Designing a minibinder against a Rhizoctonia solani thioredoxin domain

An arginine stands between two cysteines, in a CRPC motif, at the binding site on this thioredoxin domain-containing protein from Rhizoctonia solani. Around it lie a threonine-rich stretch and a run of glycine and alanine. All structures and binding effects described here are computed, and none has been measured.

Target sequence: MAPIIEIASLPQLNRILEEAAESKKLAILDFYSTTCRPCKAIAPSYETFAEKYKNIVFLKCDIGAAEPVADEYGITTVPAFMFLKNEIKVDQVHGAGEISVKALETAIQKHGTGN

Starting binder, 94 residues: GIEDLFEEYDPDLVRDILDRVYDLMEEKFGITPEELDEFIEDNEDFFTEEFYLYFFGPDDYEEDTPEELAFNIRIFVNFLKIRYQEYLEEKALQ

In the starting model, helix 4 of the binder lies against target P38, A41, A96 and G97. Helix 5 reaches target S33, T35, C36, T76 to V78 and H94, and the loop between the helices meets target R37. Each step makes substitutions in the parent, the best design so far, and is compared with it.

Step 1. D60L and Y61L leave predicted binding unchanged. Both positions lie in the binder's connecting loop, and neither holds a steady contact with the target in the parent. The variant cannot be placed reliably, so there is no evidence that the leucines find a hydrophobic surface to cover. The parent is retained.

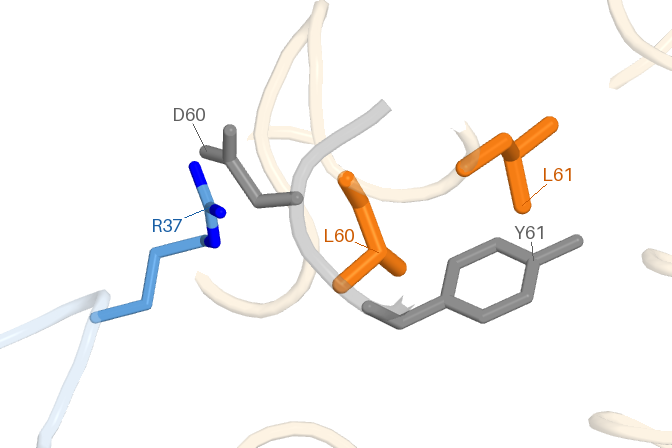
Binder substitutions D60L and Y61L near target R37, with old side chains in gray, new ones in orange and target residues in blue. Here and below, any dashes link polar atoms that lie close in one sampled model; the discussion ignores those that don't recur across predictions.

Step 2. Y54N with I75W is expected to reduce affinity. In the parent, binder Y54 on helix 4 covers target P38, A41, A96 and G97. Binder I75 on helix 5 packs against target C36, P38 and V78 and makes a backbone hydrogen bond with T77. The variant's position is uncertain, but asparagine plausibly offers too little nonpolar surface, or tryptophan too much bulk. Both are discarded.

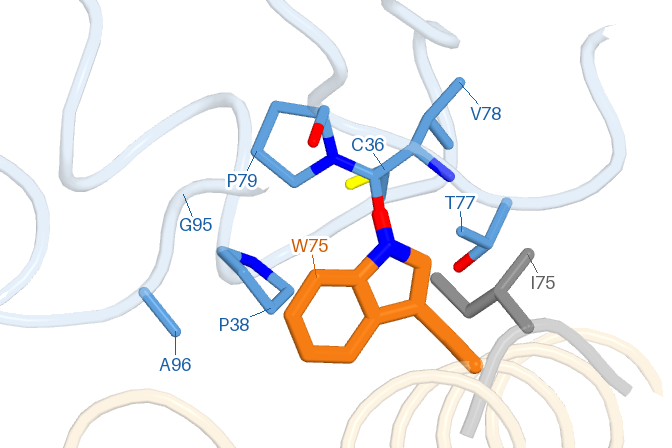
Binder I75W among target C36, P38, T77 and V78.

Step 3. The pair E50D and I82V is predicted to be deleterious. Binder E50, on helix 4, sits near the like charge of target E98, while binder I82, on helix 5, rests on target H94. Each substitution removes one carbon and keeps the chemical character. Lost reach is a possible cause, although no dependable model of this complex is available to show it. The parent stands.

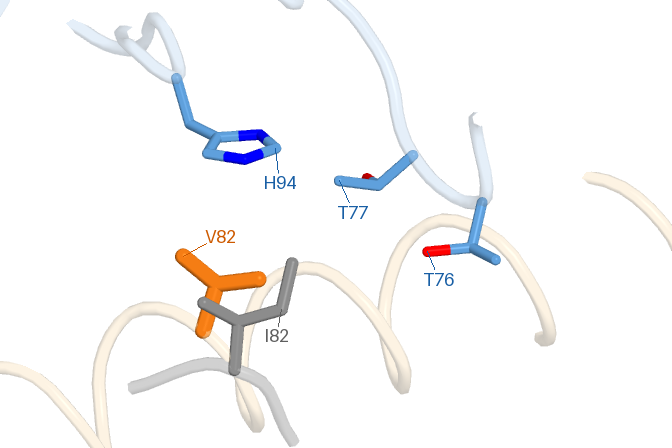
Binder I82V beside target T76, T77 and H94.

Step 4. Y54M and Y61F are predicted to be neutral and are not kept. Methionine replaces the ring that covers target P38 and its neighbours, and phenylalanine removes a hydroxyl from a loop residue with no stable partner. The new contacts are unresolved. Taken with step 2, the result suggests that position 54 may accept a sizeable nonpolar side chain without requiring a ring.

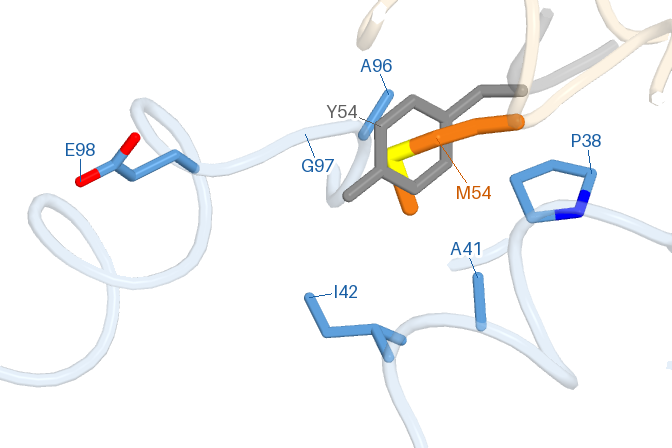
Binder Y54M with target P38, A41, A96 and G97.

Step 5. With E50D and N78L, the design is less likely to bind, by the model. Binder N78, on helix 5, lies against target T76 and hydrogen bonds to its backbone, something a leucine side chain cannot do. However, no reliable binding geometry emerges, and E50D also appears in step 3, so the loss cannot be assigned to N78L alone. Neither is adopted.

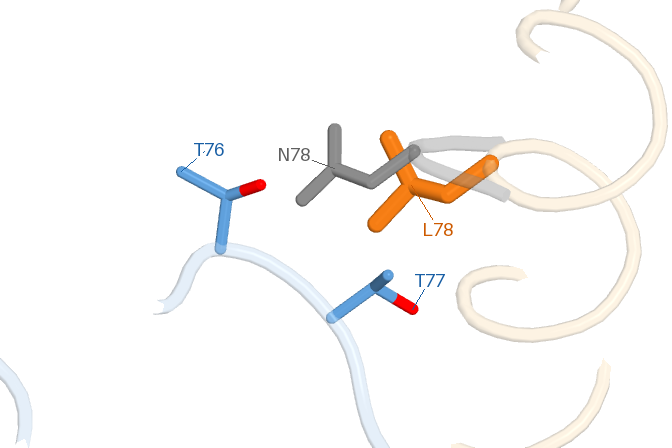
Binder N78L next to target T76 and T77.

Step 6. After D60T and N72K, predicted binding is reduced. Binder D60 has no lasting contact, whereas N72 on helix 5 hydrogen bonds to the backbone of target T35. Lysine is longer than asparagine and could bring positive charge close to target R37. This explanation is tentative because the variant's placement is unsettled. The parent is retained.

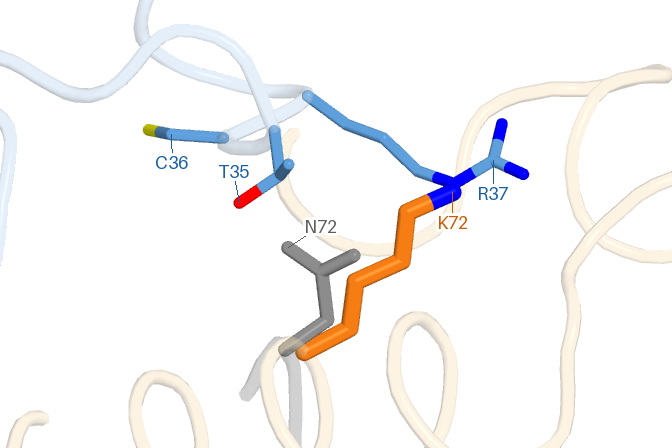
Binder N72K near target T35, C36 and R37, with the variant superimposed on the parent's pose.

Step 7. D64E combined with F71Y is expected to reduce affinity. In the parent, binder loop residue D64 forms a salt bridge with target R37, and F71 on helix 5 nestles among target S33, T35, C36 and V78. The variant gives no trustworthy complex to inspect. Glutamate may misplace the charge, or the tyrosine hydroxyl may fit poorly where the plain ring sits. Both are dropped.

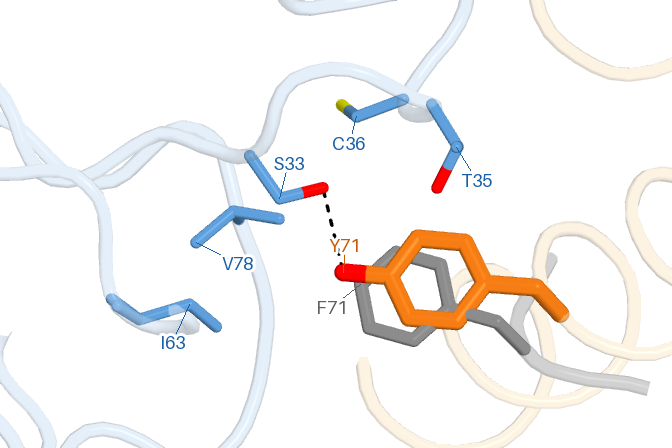
Binder F71Y among target S33, T35, C36 and V78.

Step 8. F71L and I82E together are predicted to be deleterious. Leucine has less surface than phenylalanine to offer the patch around target C36, and glutamate puts a charge where isoleucine meets target H94. Either could weaken the packing of helix 5, but the binding geometry is too uncertain to distinguish them. The parent stays.

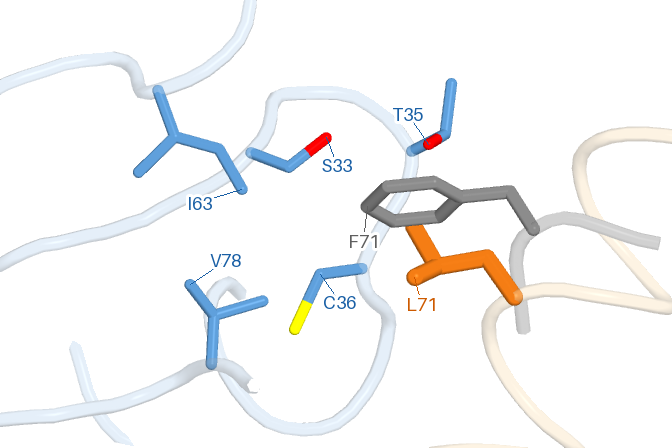
Binder F71L with target S33, T35, C36 and V78.

Step 9. With D64N and E68S, predicted binding is unchanged. Asparagine removes the charge that pairs with target R37, and serine shortens a helix 5 residue that leans on target T35. The variant's contacts cannot be established, but the outcome suggests that neither original interaction is essential in this parent. The pair is not carried forward.

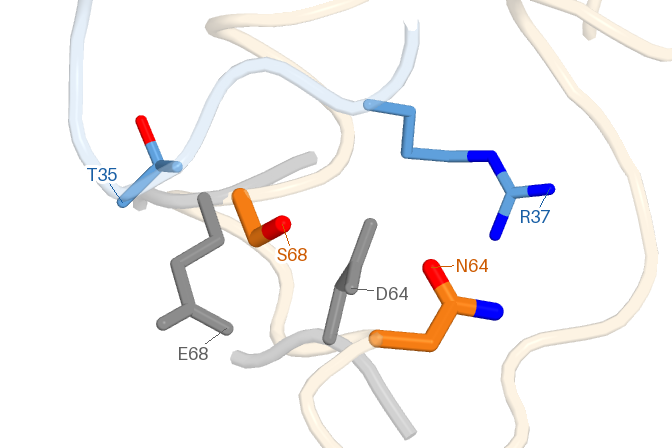
Binder E68S and D64N near target T35 and R37.

Step 10. Y61D with I75V makes the design less likely to bind, by the model. Valine trims a carbon from the side chain that meets target C36, P38 and V78, while aspartate adds charge to an already acidic binder loop. The variant has no well-defined placement. Together with step 2, it hints that isoleucine is the right size at position 75, although both tests include another substitution. The parent is retained.

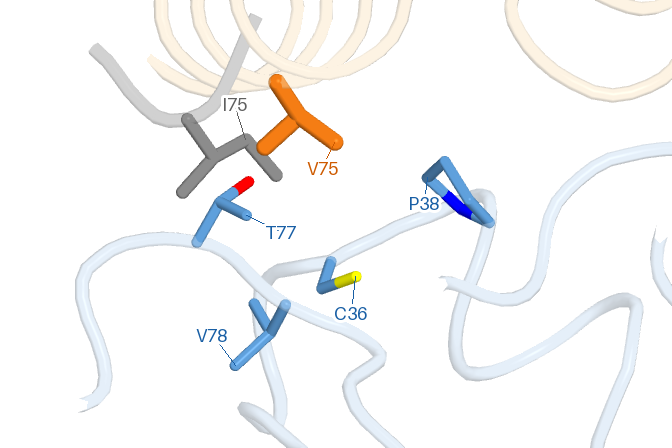
Binder I75V among target C36, P38, T77 and V78.

Step 11. D64W and I82L are predicted to be neutral. Tryptophan cannot form the salt bridge with target R37, which again suggests that this bond is dispensable here. Leucine keeps the size and nonpolar character of the residue facing target H94, unlike the earlier valine and glutamate. Whether it keeps the contact cannot be determined, and the pair is set aside.

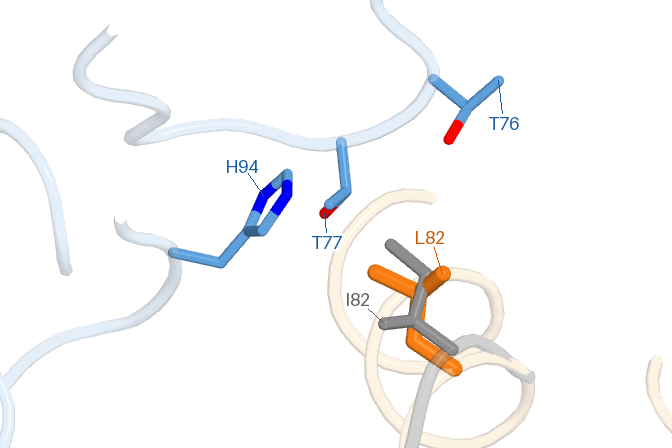
Binder I82L beside target T76, T77 and H94.

Step 12. F46L with E63P is expected to enhance affinity greatly. Neither original residue has a steady target contact. Now binder L46, on helix 4, packs against target I99, and P63 in the loop just grazes target R37. Binder E49 comes against target G97 and hydrogen bonds to the backbone of E98, despite their like charges. Meanwhile, binder F51 leaves target A96, and Y54 leaves A41 and A96.

These changes suggest that helix 4 settles differently on the target. Leucine may suit the aliphatic I99, and proline may stiffen the loop, but their contributions cannot be separated. This variant becomes the parent.

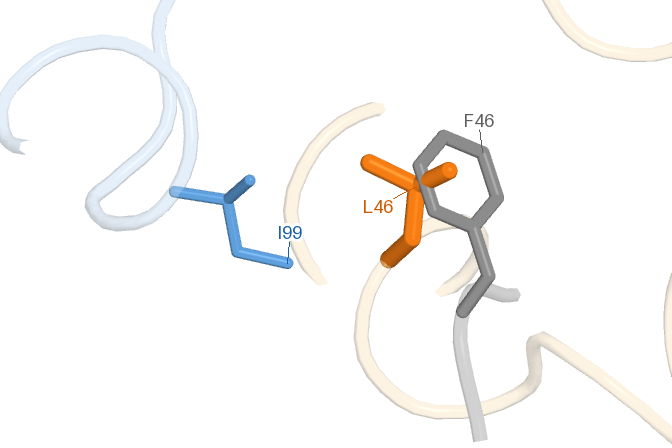
Binder F46L beside target I99.

Step 13. With E8K and L53V, predicted binding is improved. Binder position 8, on helix 1, has no stable target contact before or after. On helix 4, L53 touches only target A96, whereas the smaller V53 meets A41, A96 and G97. Binder E49 gives up its packing on target G97 to lie against I99 and bond to its backbone, and E50 gains a hydrogen bond to target S100. Binder F55 and Y61 lose their contacts with target R37.

Valine may let the helix sit closer to a surface made of very small residues, though an indirect effect of K8 remains possible. Both substitutions pass into the new parent.

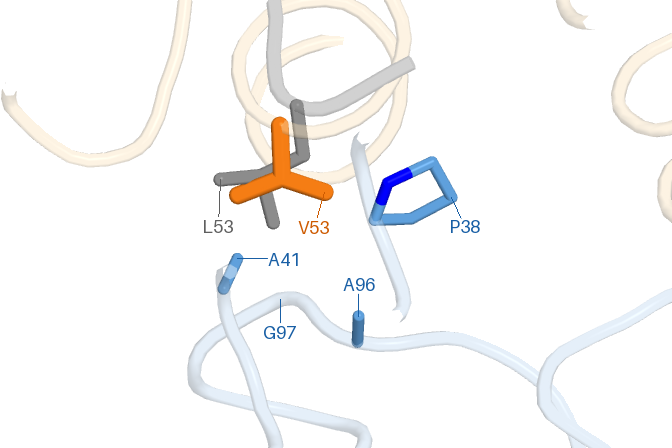
Binder L53V with target P38, A41, A96 and G97.

Step 14. E50Y and D60Y are predicted to be deleterious. In this parent, binder E50 packs on target G95 and hydrogen bonds to S100 and the backbone of A96 and G97. Y50 merely brushes A96, and binder E49 loses its hold on target I99. New contacts, including binder Y60 against target R37, V53 against P38 and R83 with the H94 backbone, apparently do not compensate. As the shorter aspartate also appears only in poorer variants, position 50 probably needs both the carboxylate and the reach of glutamate. The parent stands.

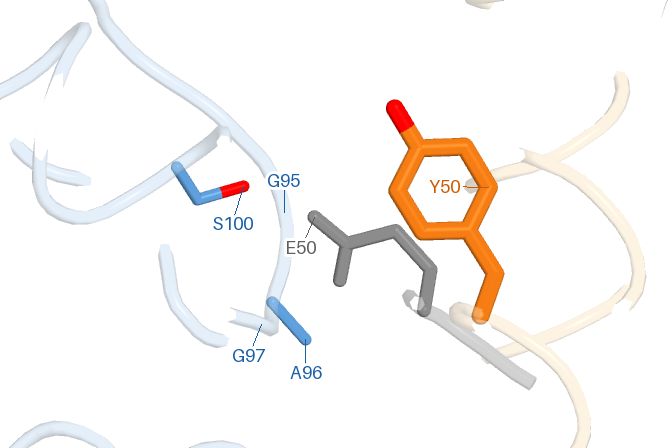
Binder E50Y near target G95, A96, G97 and S100.

Step 15. D64E with F71L is expected to reduce affinity sharply. Binder E64 fails to maintain the salt bridge with target R37. L71 touches only target T35, giving up the phenylalanine's contacts with S33, C36 and V78. Binder N72 also loses a hydrogen bond to the R37 backbone, and V53 shifts from target A41 and G97 toward P38. Because replacing D64 is tolerated in steps 9 and 11, the missing ring is the likelier cause, although those steps use an earlier parent. Both are rejected.

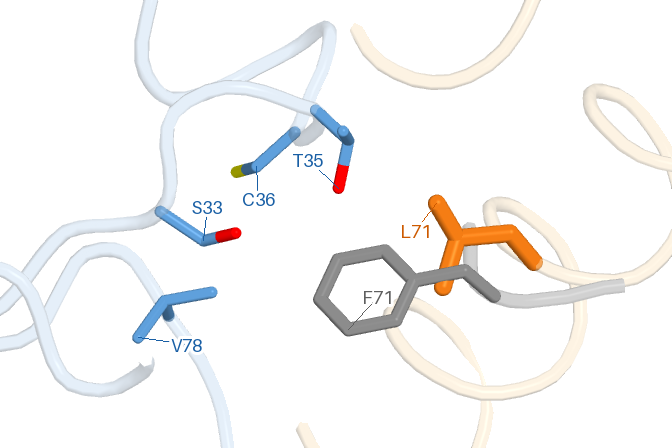
Binder F71L against target S33, T35, C36 and V78.

Step 16. F55I and Y61K leave predicted binding unchanged. At the end of helix 4, binder I55 only skims target R37, as F55 does. K61 gains a backbone hydrogen bond with R37, the salt bridge passes from binder D64 to E68, and N72 packs against the arginine. Binder V53 again trades target A41 and G97 for P38. The gains and losses seem to balance, as might be expected around a flexible arginine with several possible partners. The parent is retained.

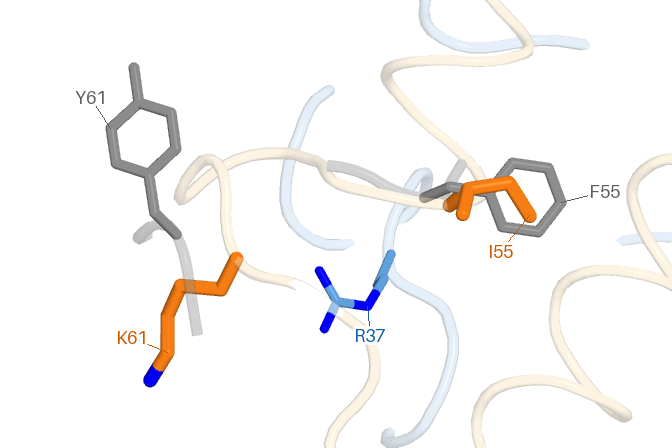
Binder Y61K and F55I near target R37.

The best design is the one from step 13, carrying E8K, F46L, L53V and E63P. Its interface is modelled with confidence, and it is predicted to bind far better than the starting design.

Final binder: GIEDLFEKYDPDLVRDILDRVYDLMEEKFGITPEELDEFIEDNEDLFTEEFYVYFFGPDDYEPDTPEELAFNIRIFVNFLKIRYQEYLEEKALQ

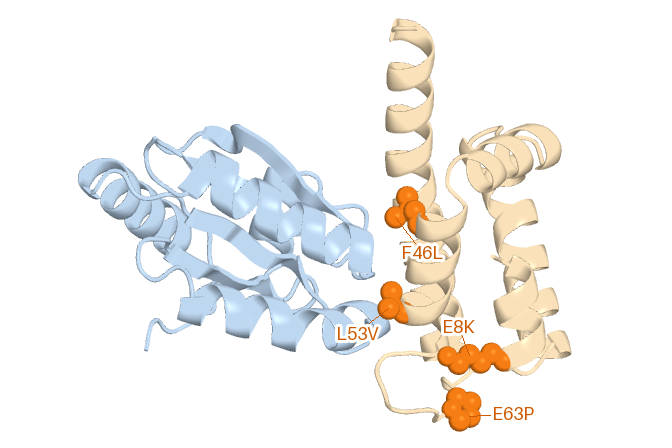
The final complex, with the target in pale blue, the binder in pale orange and side chains that differ from the start as orange spheres.

For this target, the predictions favor nonpolar packing from two helices, supported by hydrogen bonds to exposed target backbone. On helix 4, they favor leucine at binder position 46 against target I99, a compact valine at 53 over A41, A96 and G97, and a sizeable side chain such as tyrosine at 54 against P38. Glutamates at 49 and 50 engage the target from G95 to S100.

On helix 5, the preferred residues are phenylalanine at 71 and isoleucine at 75 around target C36 and V78, with F79 and isoleucine, or possibly leucine, at 82 against target H94. Asparagines at 72 and 78 bond to the backbone of target R37 and T76. The connecting loop, with proline at 63, tolerates more variation, and its D64 salt bridge appears replaceable.

The predictions argue against shortening E50 or making it aromatic, shrinking or hydroxylating F71, resizing I75 and replacing either asparagine with the residues tried. Because every substitution is tested in a pair, these preferences remain inferences, best supported at positions 50 and 71.